Side-chain substitutions in a minibinder against a DUF2147 protein

Our target was a DUF2147 domain-containing protein from Rhodobacterales.

Target sequence: MTRFAVISAIWMAAPGALQAEAILGTWLTGPDNKSQVAHMRIKRCGPAICGTVLRAFDKSGQPVTTPNVGKQVIWDVTPDGQGVYRGKVLLPLYKTVVDGMFDVSGDRLTLKGCLGPVCKSQSWTRVE

Starting minibinder sequence: SKAKEEFYKLFDMYVKLMFELEANPNSPAAEEIKKKIKMYEKMMSDHLKKHGLYGKAEFEFFD

Predicted starting complex, target first:
């Protein structure tokens, strides 16, 4: 009769992995009108989720310094079900805040926001 | 175009009012600022509709 010494059922207690938020990680933002992109770090900030610009790159992939590097531009992000998250987004160029919707599907994230009747979407890809 | 330039003048006023309200949310003037914000939202909507500019006026997230 076979003895199974595999009592690793305790190892199934990784509830943190079941509660991981798909939005967490580092994202490559879509290009702006200058063809610049950035790494946006999305992380837990107390009971909510926030986002900080880690670094920016020009169209040739070289690092550039912008006023946004190091700035937290996303905060109070909470899940809204089915891979959707909602929070606040600072628009540095306009010095104003909009409500952002983040639709996460695997390694892609779509950010949508509106300034009055004008709405925009931007697609991001996961870096890590 | 002149229609886009006129739109962005309204847009500039709208974002300045939004900024002012966020900086002073408990100001005695806050309710008046909120009324102006709503007025500019309508003016912007009407302008986009009148000139067929929906989907053609844009803003930047992080630039």
């Amino acid at each position: 009769m076979t003895r199974f010494a595999v009592i690793s059922a305790i190892w199934m207690a990784a509830p943190g992995a079941l509660q991981a938020e798909a939005i967490l990680g580092t994202w490559l933002t879509g290009p702006d009108n200058k063809s610049q992109v950035a790494h946006m770090r999305i992380k837990r900030c107390g009971p909510a989720i926030c986002g900080t610009v880690l670094r920016a790159f020009d169209k040739s992939g070289q690092p550039v310094t912008t006023p946004n590097v190091g700035k937290q531009v996303i905060w109070d992000v909470t899940p809204d079900g089915q891979g959707v998250y909602r929070g606040k987004v600072l628009l540095p160029l306009y010095k104003t805040v909009v409500d952002g919707m983040f639709d996460v599907s695997g390694d892609r994230l779509t950010l949508k926001g509106c300034l009055g009747p004008v709405c925009k979407s931007q697609s991001w890809t996961r870096v890590e | 175009s002149k229609a886009k330039e006129e739109f962005y003048k309204l847009f500039d006023m709208y974002v300045k009012l939004m900024f002012e309200l966020e900086a002073n949310p408990n100001s005695p003037a806050a309710e008046e600022i909120k009324k102006k914000i709503k007025m500019y939202e309508k003016m912007m909507s009407d302008h986009l509709k009148k000139h067929g500019l929906y989907g053609k006026a844009e803003f930047e997230f992080f630039d």

Every structure and every effect on binding here was a computational prediction, and none was measured.

We began with F to L at position 62, in the binder's C-terminal loop, where the ring lay against target residues M40, V73, I74, V89, L111 and W124. Against the parent, meaning the best design so far, this variant likely lost on binding. The model could not place it reliably, but leucine may have filled that hydrophobic pocket less well.

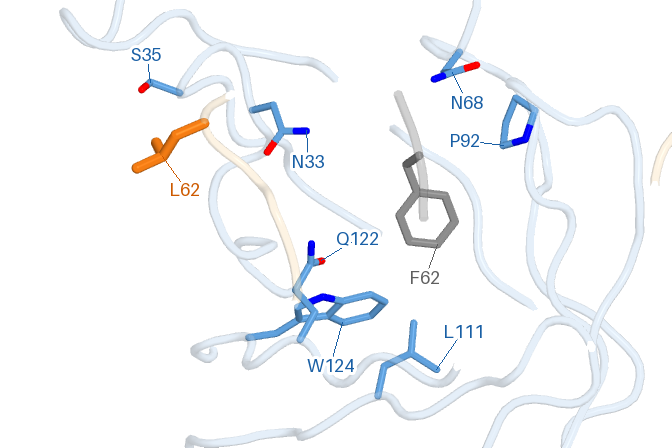
F to L at position 62, overlaid on the parent's pose, with the old side chain gray, the new one orange and target residues including N68, L111 and W124 blue. Dashes in these pictures mark polar contacts in a single prediction; the discussion ignores those that don't recur across predictions.

In the same loop came F to I at position 59. The phenylalanine touched the target's L91, Y94, L115, V118, C119 and K120, and its backbone hydrogen-bonded to K120. The computed verdict was detrimental, so the parent stayed. No trustworthy pose emerged, although a branched side chain was plausibly a poor replacement for a flat ring.

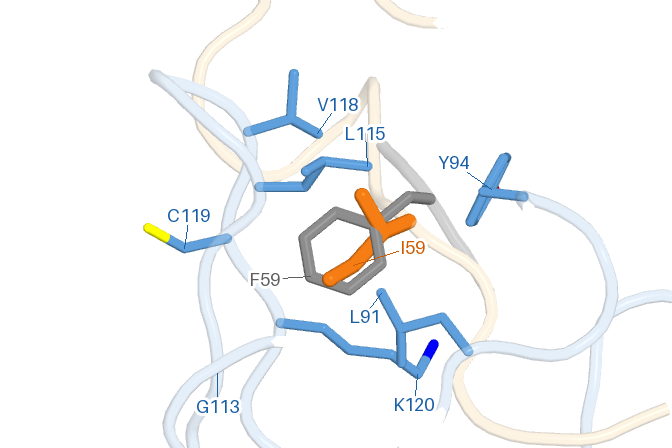
F to I at position 59, with target residues L91, Y94, L115 and K120.

Back at the ring resting on the target's M40, W124 and their hydrophobic neighbors, we tried F to V at position 62. In our screen, this was predicted to weaken binding, and it was dropped. Its placement was uncertain, but valine was probably too short to span the pocket.

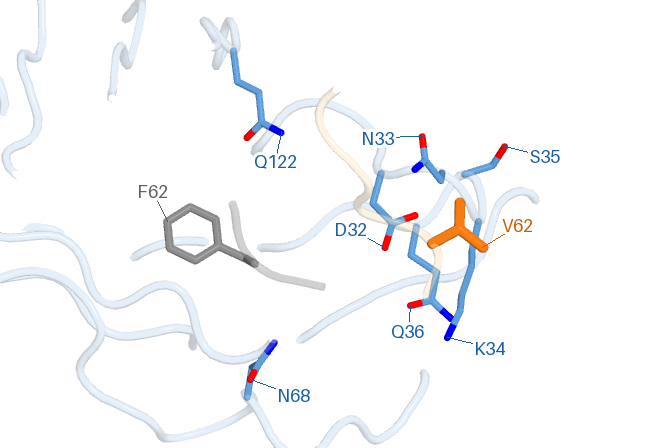
F to V at position 62, overlaid on the parent's pose near target residues N33, N68 and Q122.

Next was D to Q at position 63, where the aspartate only grazed the target's D32, Q36, N68 and L93. Per the model, binding moved upward, and this variant became the parent. Glutamine rested against target K34, while its backbone hydrogen-bonded to N68 and to the backbone of L93. Longer reach, together with less negative charge near D32, may have helped the binder's end settle.

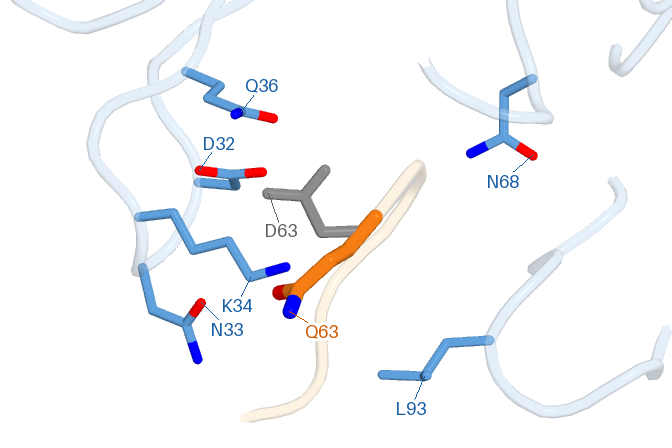
D to Q at position 63, with target residues D32, K34, N68 and L93.

On that background we made F to L at position 59, whose ring now touched target C114 as well as its earlier partners. The substitution was predicted to be strongly destabilizing for binding and was discarded. Without a dependable pose, we could only infer that hydrophobicity alone was not enough here.

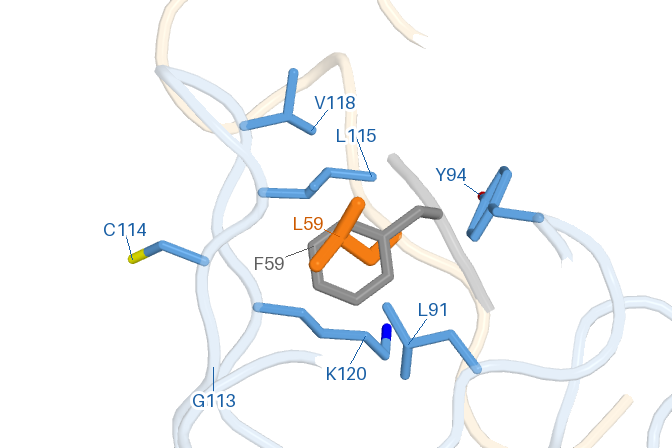
F to L at position 59, with target residues Y94, C114, L115 and V118.

Then came F to E at position 59, replacing the same ring between the target's Y94, L115 and K120. This variant likely lost to the parent by a wide margin, and we left it behind. The model found no convincing arrangement. Burying a carboxylate among nonpolar groups presumably cost more than the nearby lysine could repay.

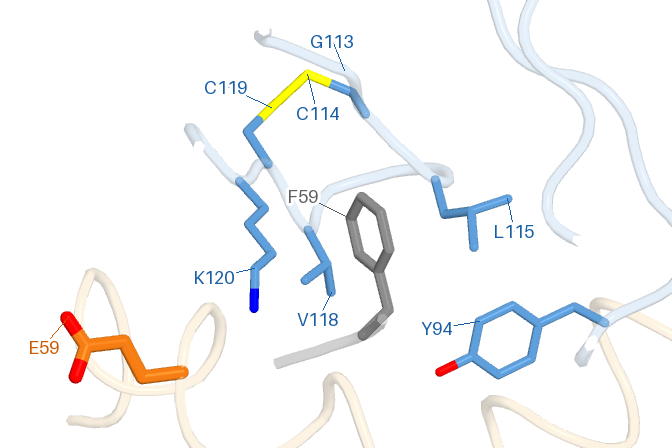
F to E at position 59, overlaid on the parent's pose near target residues Y94, L115 and K120.

We revisited F to I at position 59, now with binder Q63 present, again removing the ring that reached from target L91 to K120. The prediction came back detrimental, and F59 stayed. Isoleucine still touched the target's Y94, L115, V118 and K120, but lost L91, C114, C119 and the backbone bond to K120. Binder E60 picked up target L93, while binder Y14 lost its hydrogen bond to the backbone of target G116. The smaller side chain apparently left the site partly empty.

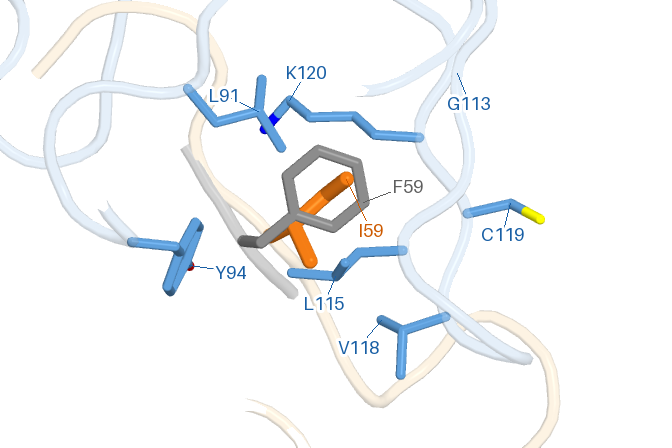
F to I at position 59, with target residues L91, Y94, V118 and C119.

Further along the loop we tried F to M at position 61, where the ring lay on the target's L111, G113, K120 and Q122. Our screen predicted weaker binding, so the parent stood. Methionine kept L111 and K120 and added K112, but gave up G113 and Q122. Binder F59 also lost its backbone bond to target K120, and binder F62 its contact with target I74, suggesting that the rigid ring had helped position its neighbors.

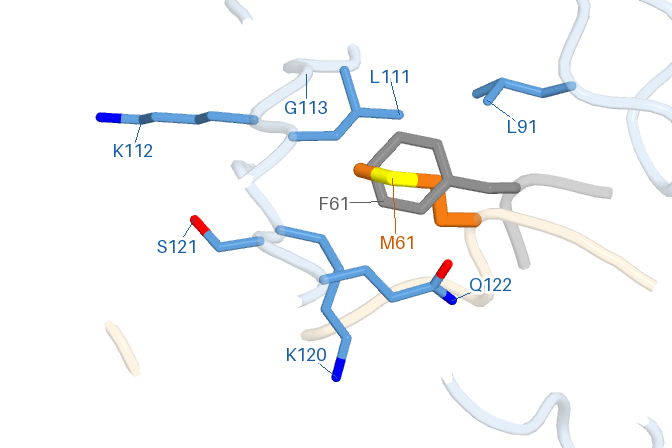
F to M at position 61, with target residues L111, K112, K120 and Q122.

F to H at position 61 exchanged that ring, beside target L111 and G113, for another aromatic one. Modelled binding moved sharply downward, and F61 was retained. There was no reliable structure to inspect, but histidine may have been too small and polar for this surface.

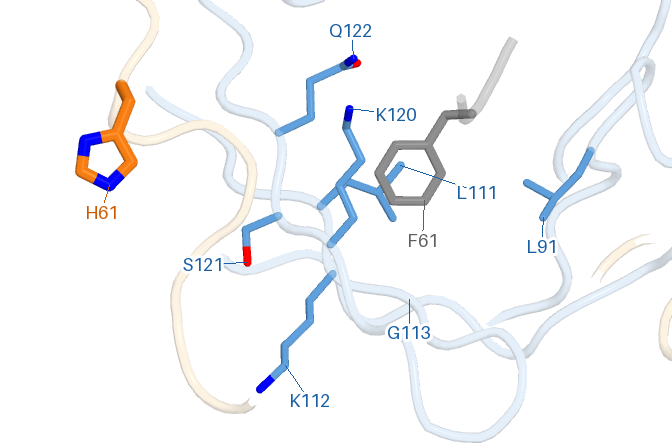
F to H at position 61, overlaid on the parent's pose near target residues L111, G113 and Q122.

We then made Q to T at position 63, where glutamine touched target K34 and bonded through its backbone to N68 and L93. The computational call was destabilizing for binding, so Q63 remained. Threonine kept the N68 bond and leaned on D32, but lost K34 and L93. Hydrogen bonds from binder E22 to target T96 and from the binder's F62 backbone to N68 also disappeared. Being neutral seemed insufficient, and length probably mattered too.

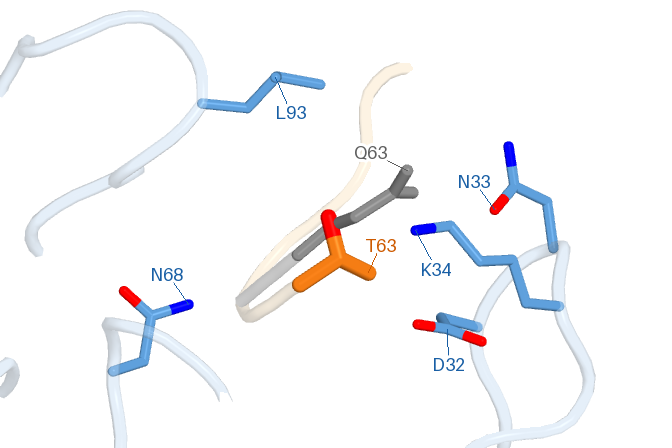
Q to T at position 63, with target residues D32, K34, N68 and L93.

In the binder's second helix came E to Y at position 41, where glutamate only brushed the target's G116 and P117. Against the parent, this likely won on binding, and it was carried forward. Tyrosine settled onto both residues, and binder F61 gained target S121, although binder Y14 lost its bond to G116. An exposed glycine and proline offer a good resting place for an aromatic ring, which may explain the gain.

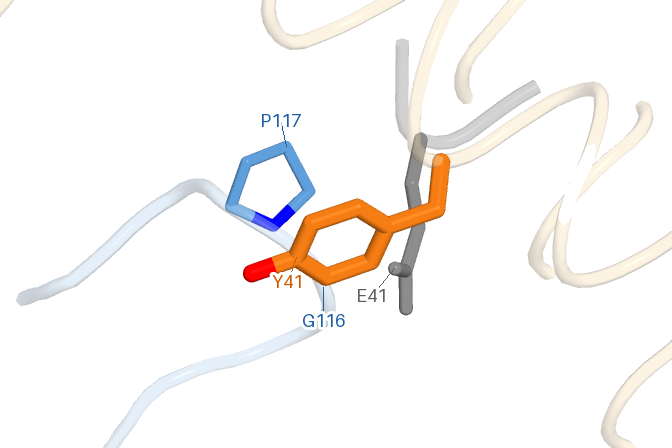
E to Y at position 41, with target residues G116 and P117.

One helical turn away we tried S to L at position 45, where serine made only glancing contact with target P117. The model's verdict was detrimental, and serine stayed. Leucine did reach P117, while binder E22 lost a hydrogen bond to the backbone of target V97. The local contacts did not explain the result.

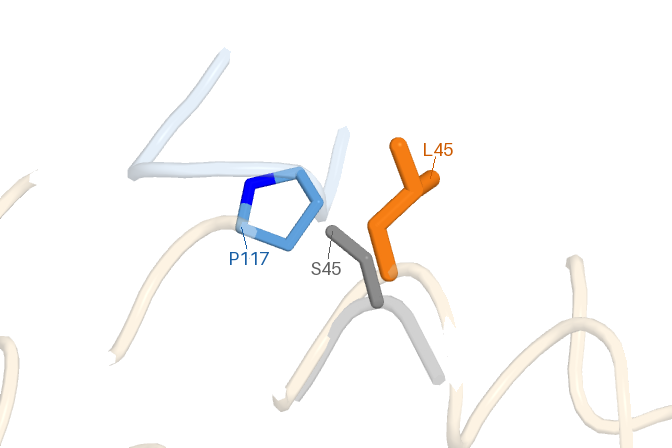
S to L at position 45, with target residue P117.

Returning to the loop, we made F to W at position 62. Phenylalanine occupied the pocket around target M40 and W124, with a backbone bond to N68. The substitution was predicted to weaken binding and was not kept. Tryptophan held the same hydrophobic partners and hydrogen-bonded to target Q122, but the N68 bond went. Binder E60 lost its contact with target D32 and a bond to N33, and binder Q63 lost its bond to target L93. The larger ring probably fitted at the expense of the surrounding loop.

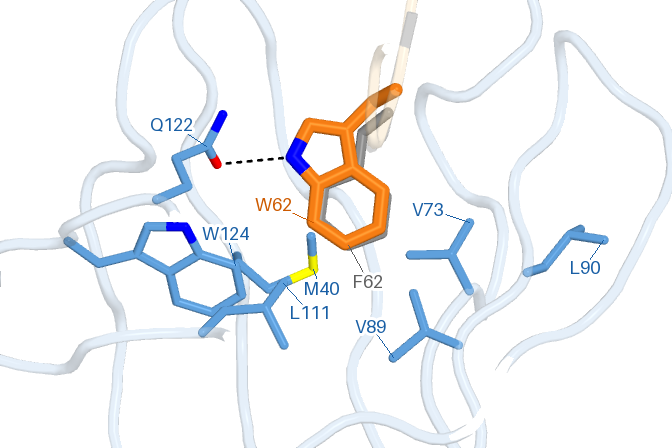
F to W at position 62, with target residues M40, V89, Q122 and W124.

In the first helix came F to Q at position 19, where the ring leaned on target K95. According to the model, binding moved upward, making this the new parent. Glutamine hydrogen-bonded to the backbone of target Y94, while binder E22 lost its bond to target T96. A polar partner for that backbone apparently suited the spot better than a ring against lysine.

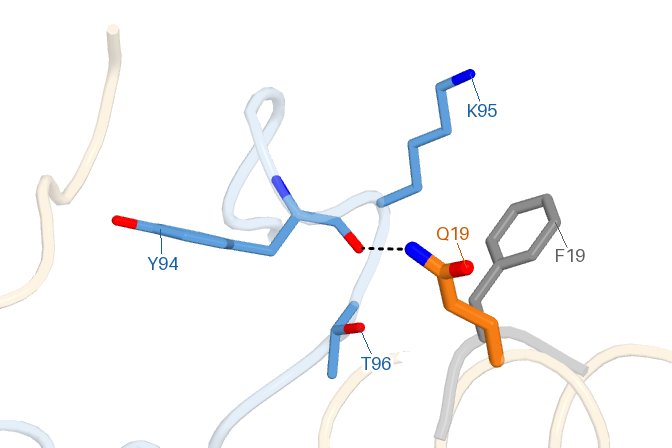
F to Q at position 19, with target residues Y94, K95 and T96.

Near the start of that helix we tried F to L at position 7, whose ring touched target V118. This was computed to be strongly destabilizing for binding, so F7 stayed. Leucine made no lasting contact with the target, and binder F61 lost target S121. Although the original contact looked modest, it may have anchored this end of the helix.

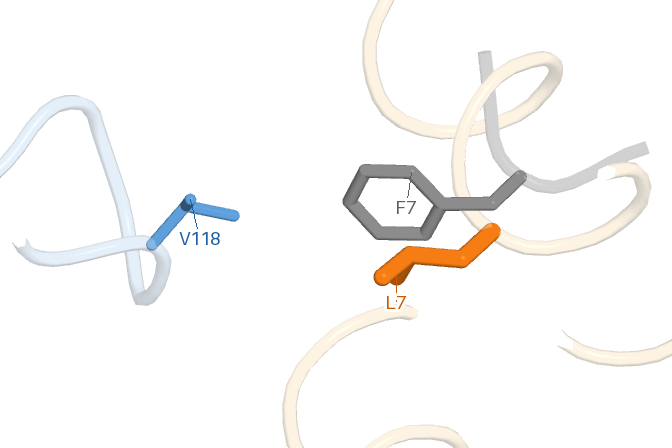
F to L at position 7, with target residue V118.

Next was E to F at position 60. This loop glutamate touched the target's D32 and N33, hydrogen-bonded to N33, formed a salt bridge with K120 and bonded through its backbone to Y94. The variant likely lost on binding, leaving the parent in place. Phenylalanine kept the packing and the Y94 bond but could not supply the side chain's polar interactions. The binder's F59 and F62 lost their backbone bonds to the target, and its Q63 shifted from target K34 to D32. New contacts from binder V15 to target L115 and binder E22 to target T96 apparently did not compensate.

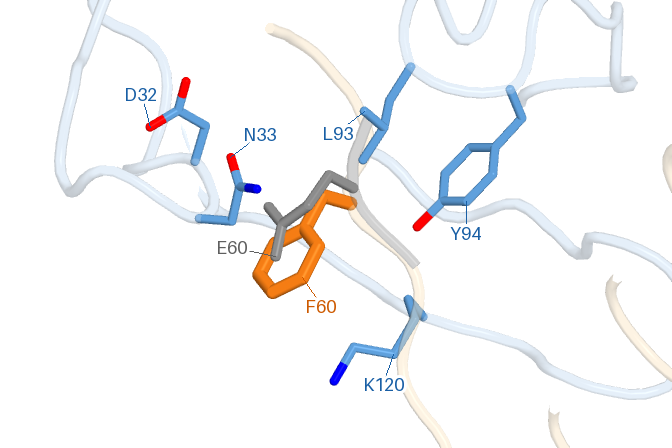
E to F at position 60, with target residues D32, N33, Y94 and K120.

We also made M to L at position 18, in the first helix, where methionine lay against target T96. The predicted verdict was beneficial, and the substitution was kept. Leucine only skimmed the target's T96 and L115, so the contacts did not account for the gain. It may have steadied the helix itself.

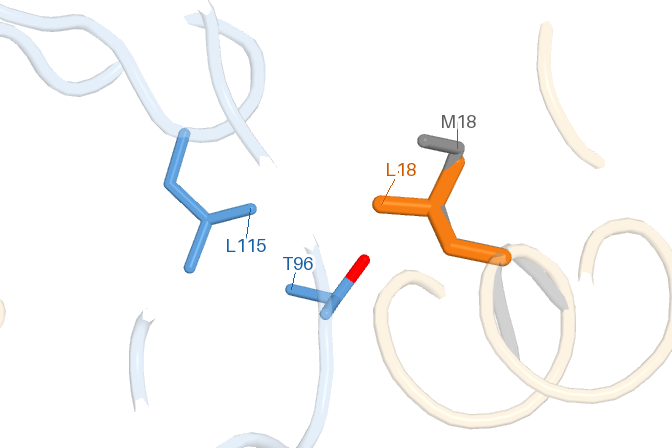
M to L at position 18, with target residues T96 and L115.

That variant was the best overall. It carried L18, Q19, Y41 and Q63, had a confidently modelled interface, and ranked far above the start in predicted binding.

Final minibinder sequence: SKAKEEFYKLFDMYVKLLQELEANPNSPAAEEIKKKIKMYYKMMSDHLKKHGLYGKAEFEFFQ

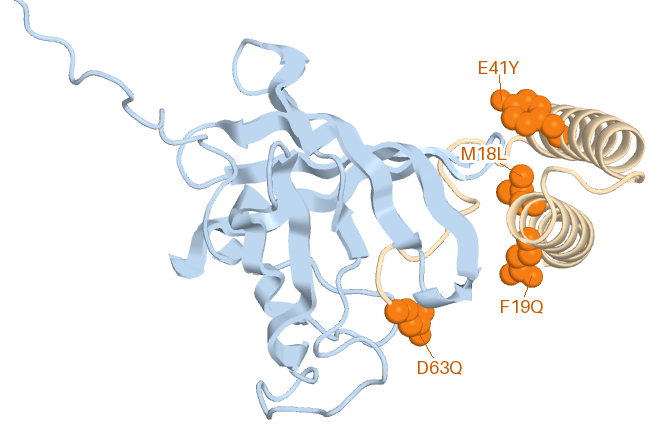
The whole final complex, with the target pale blue, the binder pale orange and side chains that differ from the start as orange spheres.

So what did this target want from a binder? The predictions favored a terminal loop with phenylalanines at positions 59, 61 and 62. The first sat among the target's L91, Y94, L115 and V118, the second lay across the strands bearing L111 and Q122, and the third filled the pocket around M40 and W124. Alongside those rings, the model preferred glutamate at binder position 60, pairing with target N33 and K120, and glutamine at 63, reaching target K34.

On the binder's helices, the predictions favored phenylalanine at 7 against target V118, tyrosine at 41 over target G116 and P117, glutamine at 19 for the target's Y94 backbone, and leucine at 18. The binder's F11, Y14, V15, M44, L48 and E58 also made contacts but were never varied. The predictions argued against shrinking the loop's rings or making them polar, enlarging position 62 to tryptophan, trading the charge at 60 for a ring, and putting leucine at 7 or 45.